Mutating a helical minibinder against a cupin domain protein

The surface covered by this binder combined hydrophobic side chains on an N-terminal helix with neighbouring strands and loops rich in acidic and aromatic residues. It belonged to a cupin domain-containing protein from Gammaproteobacteria, and the binder was a three-helix miniprotein of 91 residues. All structures and binding changes here were computed, and none was measured in the lab.

Target sequence: MLLWEMISHLKADFPYTGLVNMSAPVWQVFDLDQLIEKAHKGDVDYEEFLSVPTMSCGIYYLKAGSKDMQGYHDEDELYVVLEGSGRLRVGQEDRAVKPGAVLFVRASEDHAFFEIEEDMTMLVLFAAQASGLH

Starting binder: ESLRERAERSLERIRFLFRIFVEAARRYLESGGRDSEFYELAEALFELLRREMRRFFRRFGSRYREEFKDLFFRIFELEGRIYALNFALRR

In silico complex, binder last:
Amino acid sequence: MLLWEMISHLKADFPYTGLVNMSAPVWQVFDLDQLIEKAHKGDVDYEEFLSVPTMSCGIYYLKAGSKDMQGYHDEDELYVVLEGSGRLRVGQEDRAVKPGAVLFVRASEDHAFFEIEEDMTMLVLFAAQASGLH
Amino acid sequence: ESLRERAERSLERIRFLFRIFVEAARRYLESGGRDSEFYELAEALFELLRREMRRFFRRFGSRYREEFKDLFFRIFELEGRIYALNFALRR
Repeated sequence: MLLWEMISHLKADFPYTGLVNMSAPVWQVFDLDQLIEKAHKGDVDYEEFLSVPTMSCGIYYLKAGSKDMQGYHDEDELYVVLEGSGRLRVGQEDRAVKPGAVLFVRASEDHAFFEIEEDMTMLVLFAAQASGLH
Repeated sequence: ESLRERAERSLERIRFLFRIFVEAARRYLESGGRDSEFYELAEALFELLRREMRRFFRRFGSRYREEFKDLFFRIFELEGRIYALNFALRR
């Protein structure tokens, strides 16, 4: 397959492949309860609801007793704990978390939720990194 | 459509992007770094690969990490090679 044919295929399969997305709306409103309900009904850990070039957002849902197997951390992350309880480990430190906690973790820092005692629901924001993964 | 089938489609899209990334990177390397347009294309494809890998890990967690882990290492290994060449030529 020629390289140009492969590039043409990218346009069809990856609507976010545009090196410029100038058509994104200037503002949007989301209903948090509806986002949470969708995440609880789903069968995946994370439901993304917003993605623009500089940031993305989603609902992270971890059932009690489950393992948080996060492994790829190349963006700054902000978590807002909405429901549930557990602990967060960042590097070699950890602390208990509960609803109302707002948690920041810098890109490339290993972290995971653990000792999840009640199903945890979190709003998560990711900030795009411009560089620095070499 | 089952969870497994959705994960398989996502992995197949990542593998397809990887093939394009390999081709762009290979043309850059074979030119000895002279064809900078292929480096720029490879870097754009690498950013797309990073986005798709993030989406995969976030959505499916560790359920298919063994398949993704090997692909992940190969992607970053190739990126390292083209980055090193480009850096050396800027000197």

Each design was built on and compared with the best one so far, called the reference. Mutations were always in the binder.

The first design had alanine in place of Ile20, which lay against target Met6 and Leu10, and phenylalanine in place of Arg58, which touched target Tyr46 and Phe126 and formed a salt bridge with Glu75. Predicted affinity fell. The binder could not be placed reliably, and either the smaller hydrophobic side chain or the missing charge could have been responsible.

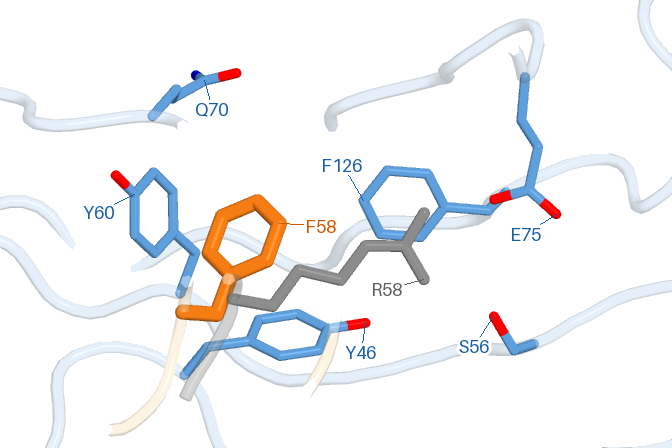
Phenylalanine in place of Arg58 near target Tyr46, Glu75 and Phe126, with the old side chain gray, the new one orange and target residues blue. Throughout, dashed lines are the polar contacts of just the one model drawn; a bond that most other predictions lack is treated as absent in the text.

Phenylalanine in place of Arg58 was then tried alone, again removing the partner of target Glu75. This too was predicted to be damaging, with no dependable pose. The starting interface may have relied on that charge pair.

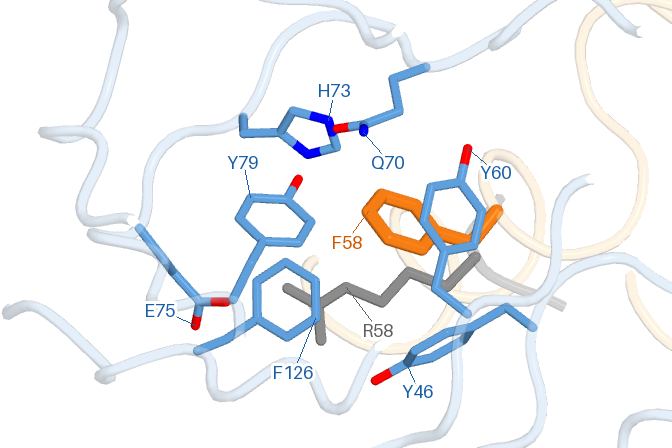
Phenylalanine in place of Arg58 among target Tyr46, Tyr60, His73, Glu75 and Phe126.

Next came aspartate in place of Glu43, lysine in place of Arg54, asparagine in place of Arg63 and leucine in place of Glu79. Arg54 had paired with target Asp74 and Glu75, and Arg63 with target Asp45, while Glu43 grazed target His134 and Glu79 hydrogen-bonded to it. The result was a predicted loss. The pose was uncertain, though disturbing several salt bridges at once was a plausible cause.

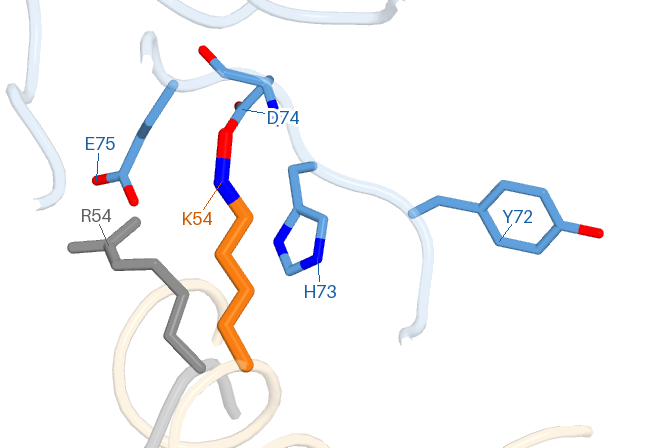
Lysine in place of Arg54 beside target Tyr72, Asp74 and Glu75.

Another design put tyrosine in place of both Arg51, which only brushed target Tyr16, and Arg58, the partner of target Glu75. Predicted affinity fell sharply. No convincing complex emerged, perhaps because two positive charges had been withdrawn from an acidic surface.

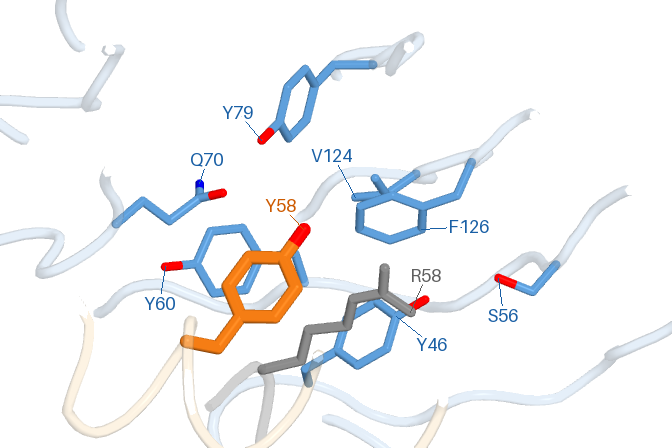
Tyrosine in place of Arg58 near target Tyr46, Tyr60 and Phe126.

Glutamine in place of Ala44 came with methionine in place of Leu48 and alanine in place of Arg55. Ala44 had grazed target Leu19, Leu48 had rested on target Thr17, and Arg55 had bonded to target Glu48 and Ser51. The set was predicted to be damaging. Without a reliable pose, the loss of the arginine's polar contacts was only a suspect.

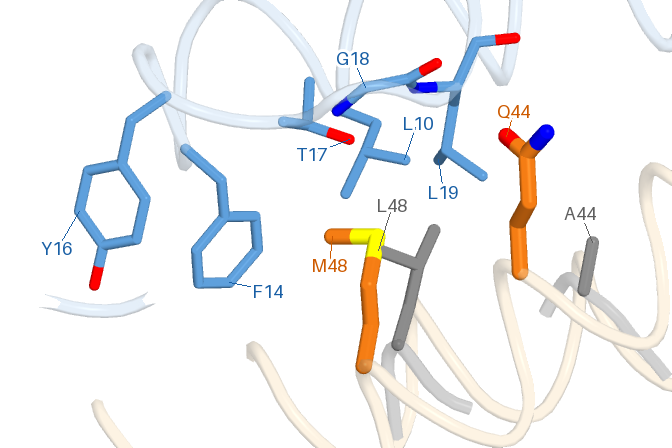
Methionine in place of Leu48 and glutamine in place of Ala44 near target Phe14, Thr17 and Leu19.

In the third helix, glutamine went in place of Phe72, which had leaned on target Tyr72. Predicted affinity rose, and this became the reference. The glutamine made no steady contact, but the binder shifted. Its Leu41 reached target Leu19, Arg51 the backbone of target Pro53, and Arg54 target Phe126. Meanwhile Arg54 let go of target Tyr72 and Asp74, and Arg58 of target Glu75. The benefit probably came from this reseating.

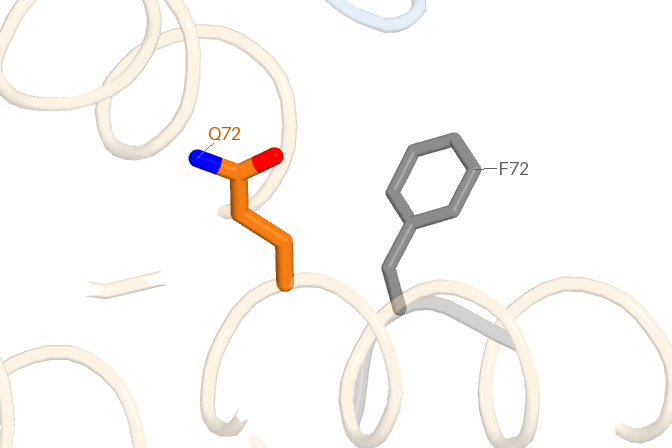
Glutamine in place of Phe72, with the old binder laid onto the new pose.

On that background came glutamine in place of Leu17, which touched target Phe14, and lysine in place of Arg58, which now lay among target aromatic rings and bonded to target Glu77 and Tyr79. A large predicted loss followed, with no trustworthy pose. Making a hydrophobic contact polar may have hurt, as may lysine's more limited hydrogen bonding.

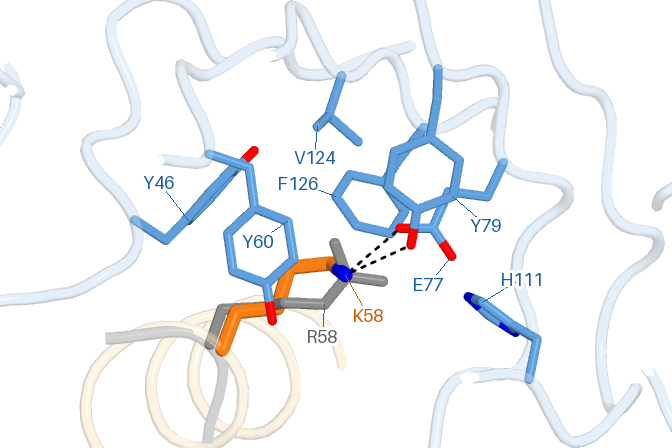
Lysine in place of Arg58 near target Tyr46, Glu77, Tyr79 and Phe126.

The next design had leucine in place of both Arg6 and Glu43, tryptophan in place of Arg63 and glutamate in place of Arg65. Arg6 and Arg63 had paired with target Asp43 and Asp45 respectively, Arg65 had touched target Met69, and Glu43 had skimmed the target's tail. It was predicted to be very damaging. The new contacts were unresolved, but removing three arginines likely weakened the attraction to this acidic target.

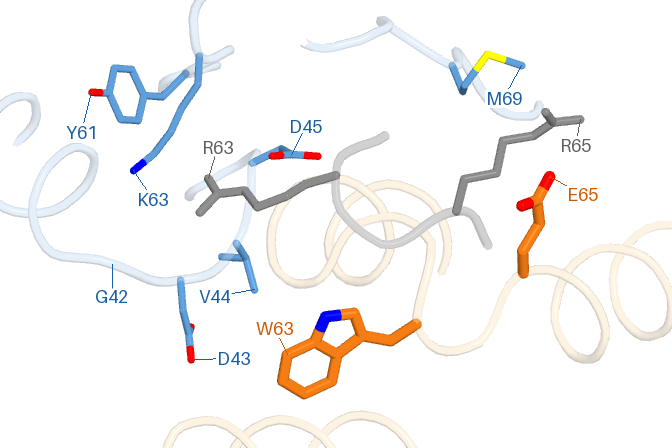
Tryptophan in place of Arg63 and glutamate in place of Arg65, laid onto the earlier pose near target Asp43, Asp45 and Met69.

Lysine in place of Glu37, which scarcely reached target Trp4, was paired with tyrosine in place of Phe57, which sat against target Gly71 and Tyr72. Predicted affinity dropped steeply. There was no reliable pose, so the contacts offered no explanation.

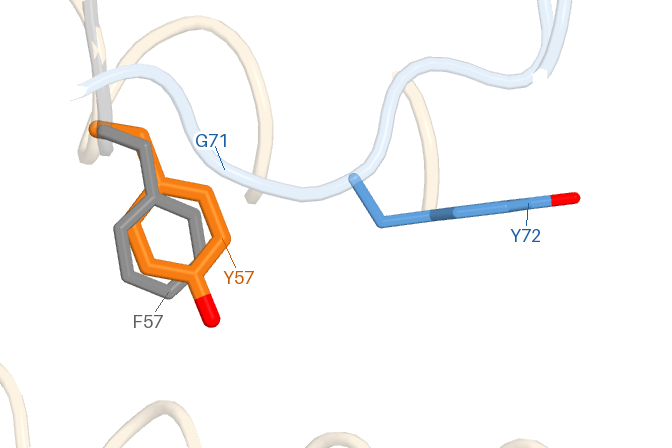
Tyrosine in place of Phe57 beside target Gly71 and Tyr72.

Tryptophan in place of that same Phe57 came with valine in place of binder Leu3, which lightly touched target Asp43 and Val44. The pair was predicted to be advantageous and was carried forward. Trp57 lay against target Met69 and Gly71, and Val3 against target Asp43, although a few contacts elsewhere disappeared. The larger ring may have fitted the loop better, but neither mutation was tried alone.

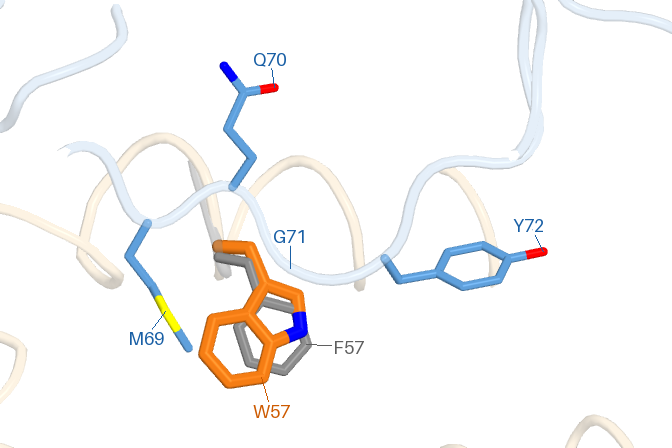
Tryptophan in place of Phe57 along target Met69, Gln70, Gly71 and Tyr72.

Histidine in place of Leu48 and glutamine in place of Arg50 were combined with tryptophan in place of both Phe60 and Ser62. In that order, the old residues had met target Thr17 and Leu19, Asp74, Val44, and the backbone of Lys67 and Met69. The predicted loss was large and the pose uncertain. A missing salt bridge and crowding at the small serine's site were both possible causes.

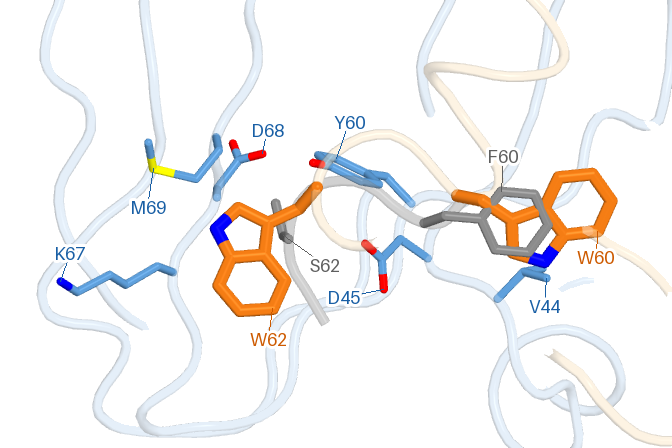
Tryptophan in place of Ser62 and Phe60 near target Val44, Lys67 and Met69.

Then came lysine in place of Arg50, the partner of target Asp74, histidine in place of Trp57, which touched target Met69 and Gly71, and tryptophan in place of Gly61, which hardly reached target Met69. Predicted affinity rose, and all three entered the reference. Lys50 kept the salt bridge, and His57 hydrogen-bonded to the backbone of target Gln70. Trp61 covered target Met69 and Gln70 and bonded to target Asp45 and Asp68. Together they seemed to grip the target's loop more fully.

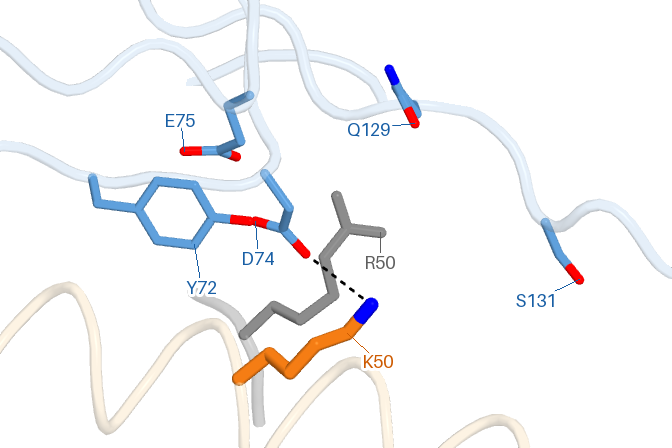
Lysine in place of Arg50 near target Tyr72, Asp74 and Glu75.

The following design had arginine in place of Lys50, glycine in place of Trp61 and serine in place of Arg51. The first two old residues held the contacts just described, while Arg51 only brushed target Tyr16 and Ser51. This was predicted to be strongly damaging. Arg50 still paired with target Asp74, but binder Ser51 had no steady partner and Gly61 made little contact. Losing the tryptophan's packing was a likely contributor, though it was not isolated.

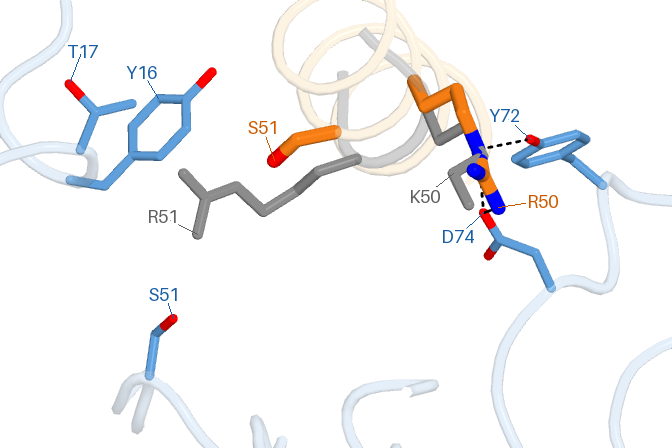
Arginine in place of Lys50 and serine in place of Arg51 near target Tyr16, Ser51, Tyr72 and Asp74.

Serine in place of His57, which engaged target Gln70, was tried alone. Predicted affinity fell a long way. The serine only grazed target Gly71, and binder Lys50, Trp61 and Ser62 each lost a polar contact. The histidine therefore seemed to help position its neighbours.

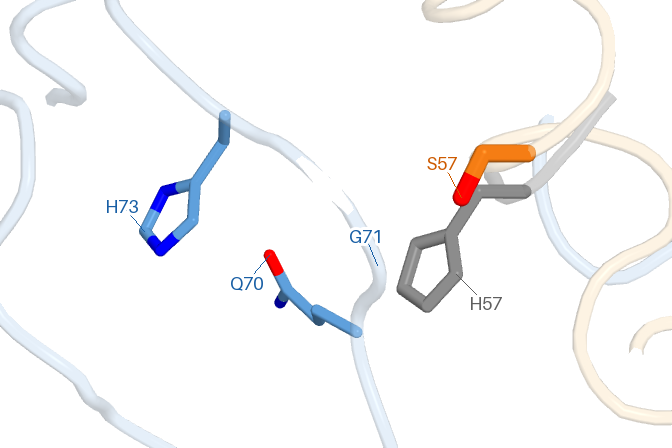
Serine in place of His57 beside target Gln70, Gly71 and His73.

Phenylalanine went in place of Tyr64, which touched target Asp43 and hydrogen-bonded to its backbone. The outcome was a predicted loss. Phe64 had no steady contact, and hydrogen bonds from binder His57, Trp61 and Ser62 also disappeared. Since only a hydroxyl had been removed, that group probably anchored the binder's loop.

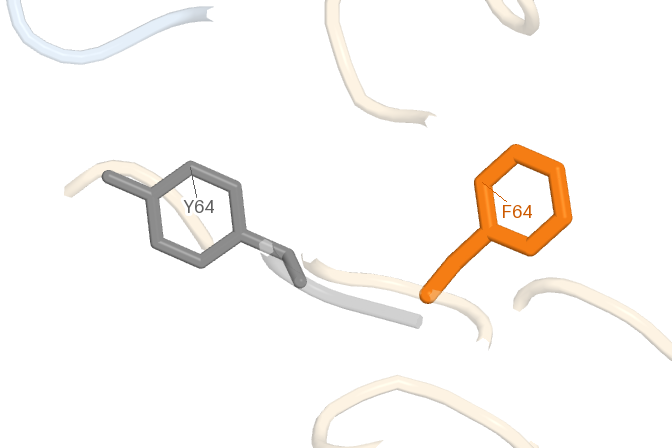
Phenylalanine in place of Tyr64, with the old binder laid onto the new pose.

Lysine in place of Val3 came with tyrosine in place of Glu43 and tryptophan in place of Arg58. Val3 had skimmed target Asp43 and Val44, Glu43 had touched target Leu133, and Arg58 had met target Tyr46, Phe126 and, once again, Glu75. The combination was predicted to be very damaging and gave no reliable pose. The indole may have been too bulky, but the other mutations could not be excluded.

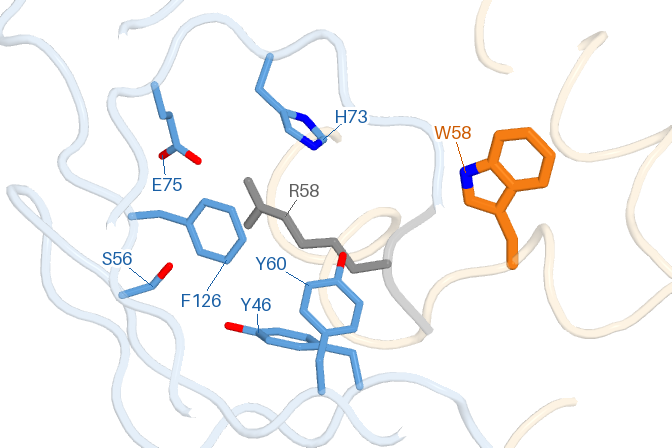
Tryptophan in place of Arg58, laid onto the earlier pose among target Tyr46, Tyr60, Glu75 and Phe126.

Another design combined glutamate in place of Arg27, tyrosine in place of both Leu29 and Phe60, and phenylalanine in place of Arg58. Arg27 had touched target Leu3, Phe60 target Val44, and Arg58 target Tyr46, Glu75 and Phe126, while Leu29 had no steady partner. It brought a predicted gain and was kept. Phe58 nestled among target Tyr46, Tyr60, His73 and Phe126, and the binder's own Tyr60 stayed on target Val44. Binder Glu27 and Tyr29 made little or no contact.

Phe58 alone had been predicted to damage the starting binder, so context mattered. Here binder Arg51 and Arg54 both paired with target Glu75, and the remodelled interface may have held the ring in an aromatic pocket that suited it. The accompanying mutations could also have contributed.

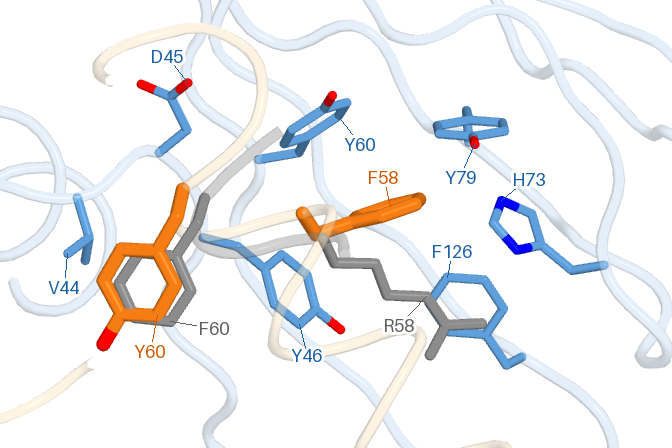
Phenylalanine in place of Arg58 and tyrosine in place of Phe60 near target Val44, Tyr46, Tyr60, His73 and Phe126.

That design was the best overall, with a confidently modelled interface and a large predicted gain over the start. It carried Val3, Glu27, Tyr29, Lys50, His57, Phe58, Tyr60, Trp61 and Gln72.

Final binder: ESVRERAERSLERIRFLFRIFVEAAREYYESGGRDSEFYELAEALFELLKREMRRFHFRYWSRYREEFKDLQFRIFELEGRIYALNFALRR

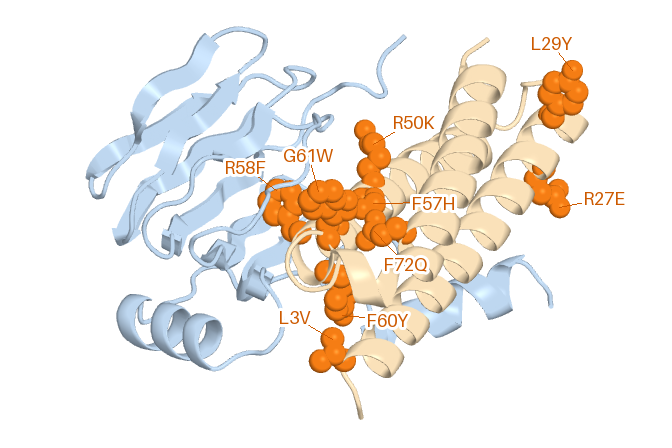
The final complex, with the target pale blue, the binder pale orange and side chains that differ from the start as orange spheres.

Overall, the predictions favored a binder that laid hydrophobic side chains (Phe16, Leu17, Ile20, Phe38, Leu41, Leu45 and Leu48) on the target's first helix and the following loop. They also favored positive residues at binder positions 6, 50, 51, 54, 55, 59 and 63, facing the target's carboxylates. Support for both groups came from modelled contacts and combined mutations.

Around the end of the binder's second helix, the favored arrangement was histidine at 57, tryptophan at 61, a small serine at 62 and tyrosine at 64, with phenylalanine at 58 only in the remodelled setting. At binder position 72, glutamine was preferred to phenylalanine. The clearest things to avoid were shrinking His57 to serine and removing the hydroxyl of Tyr64. Designs that stripped several positive charges from the acid-facing positions, or put lysine, tyrosine or tryptophan at 58, also gave predicted losses, though always with more than one mutation present.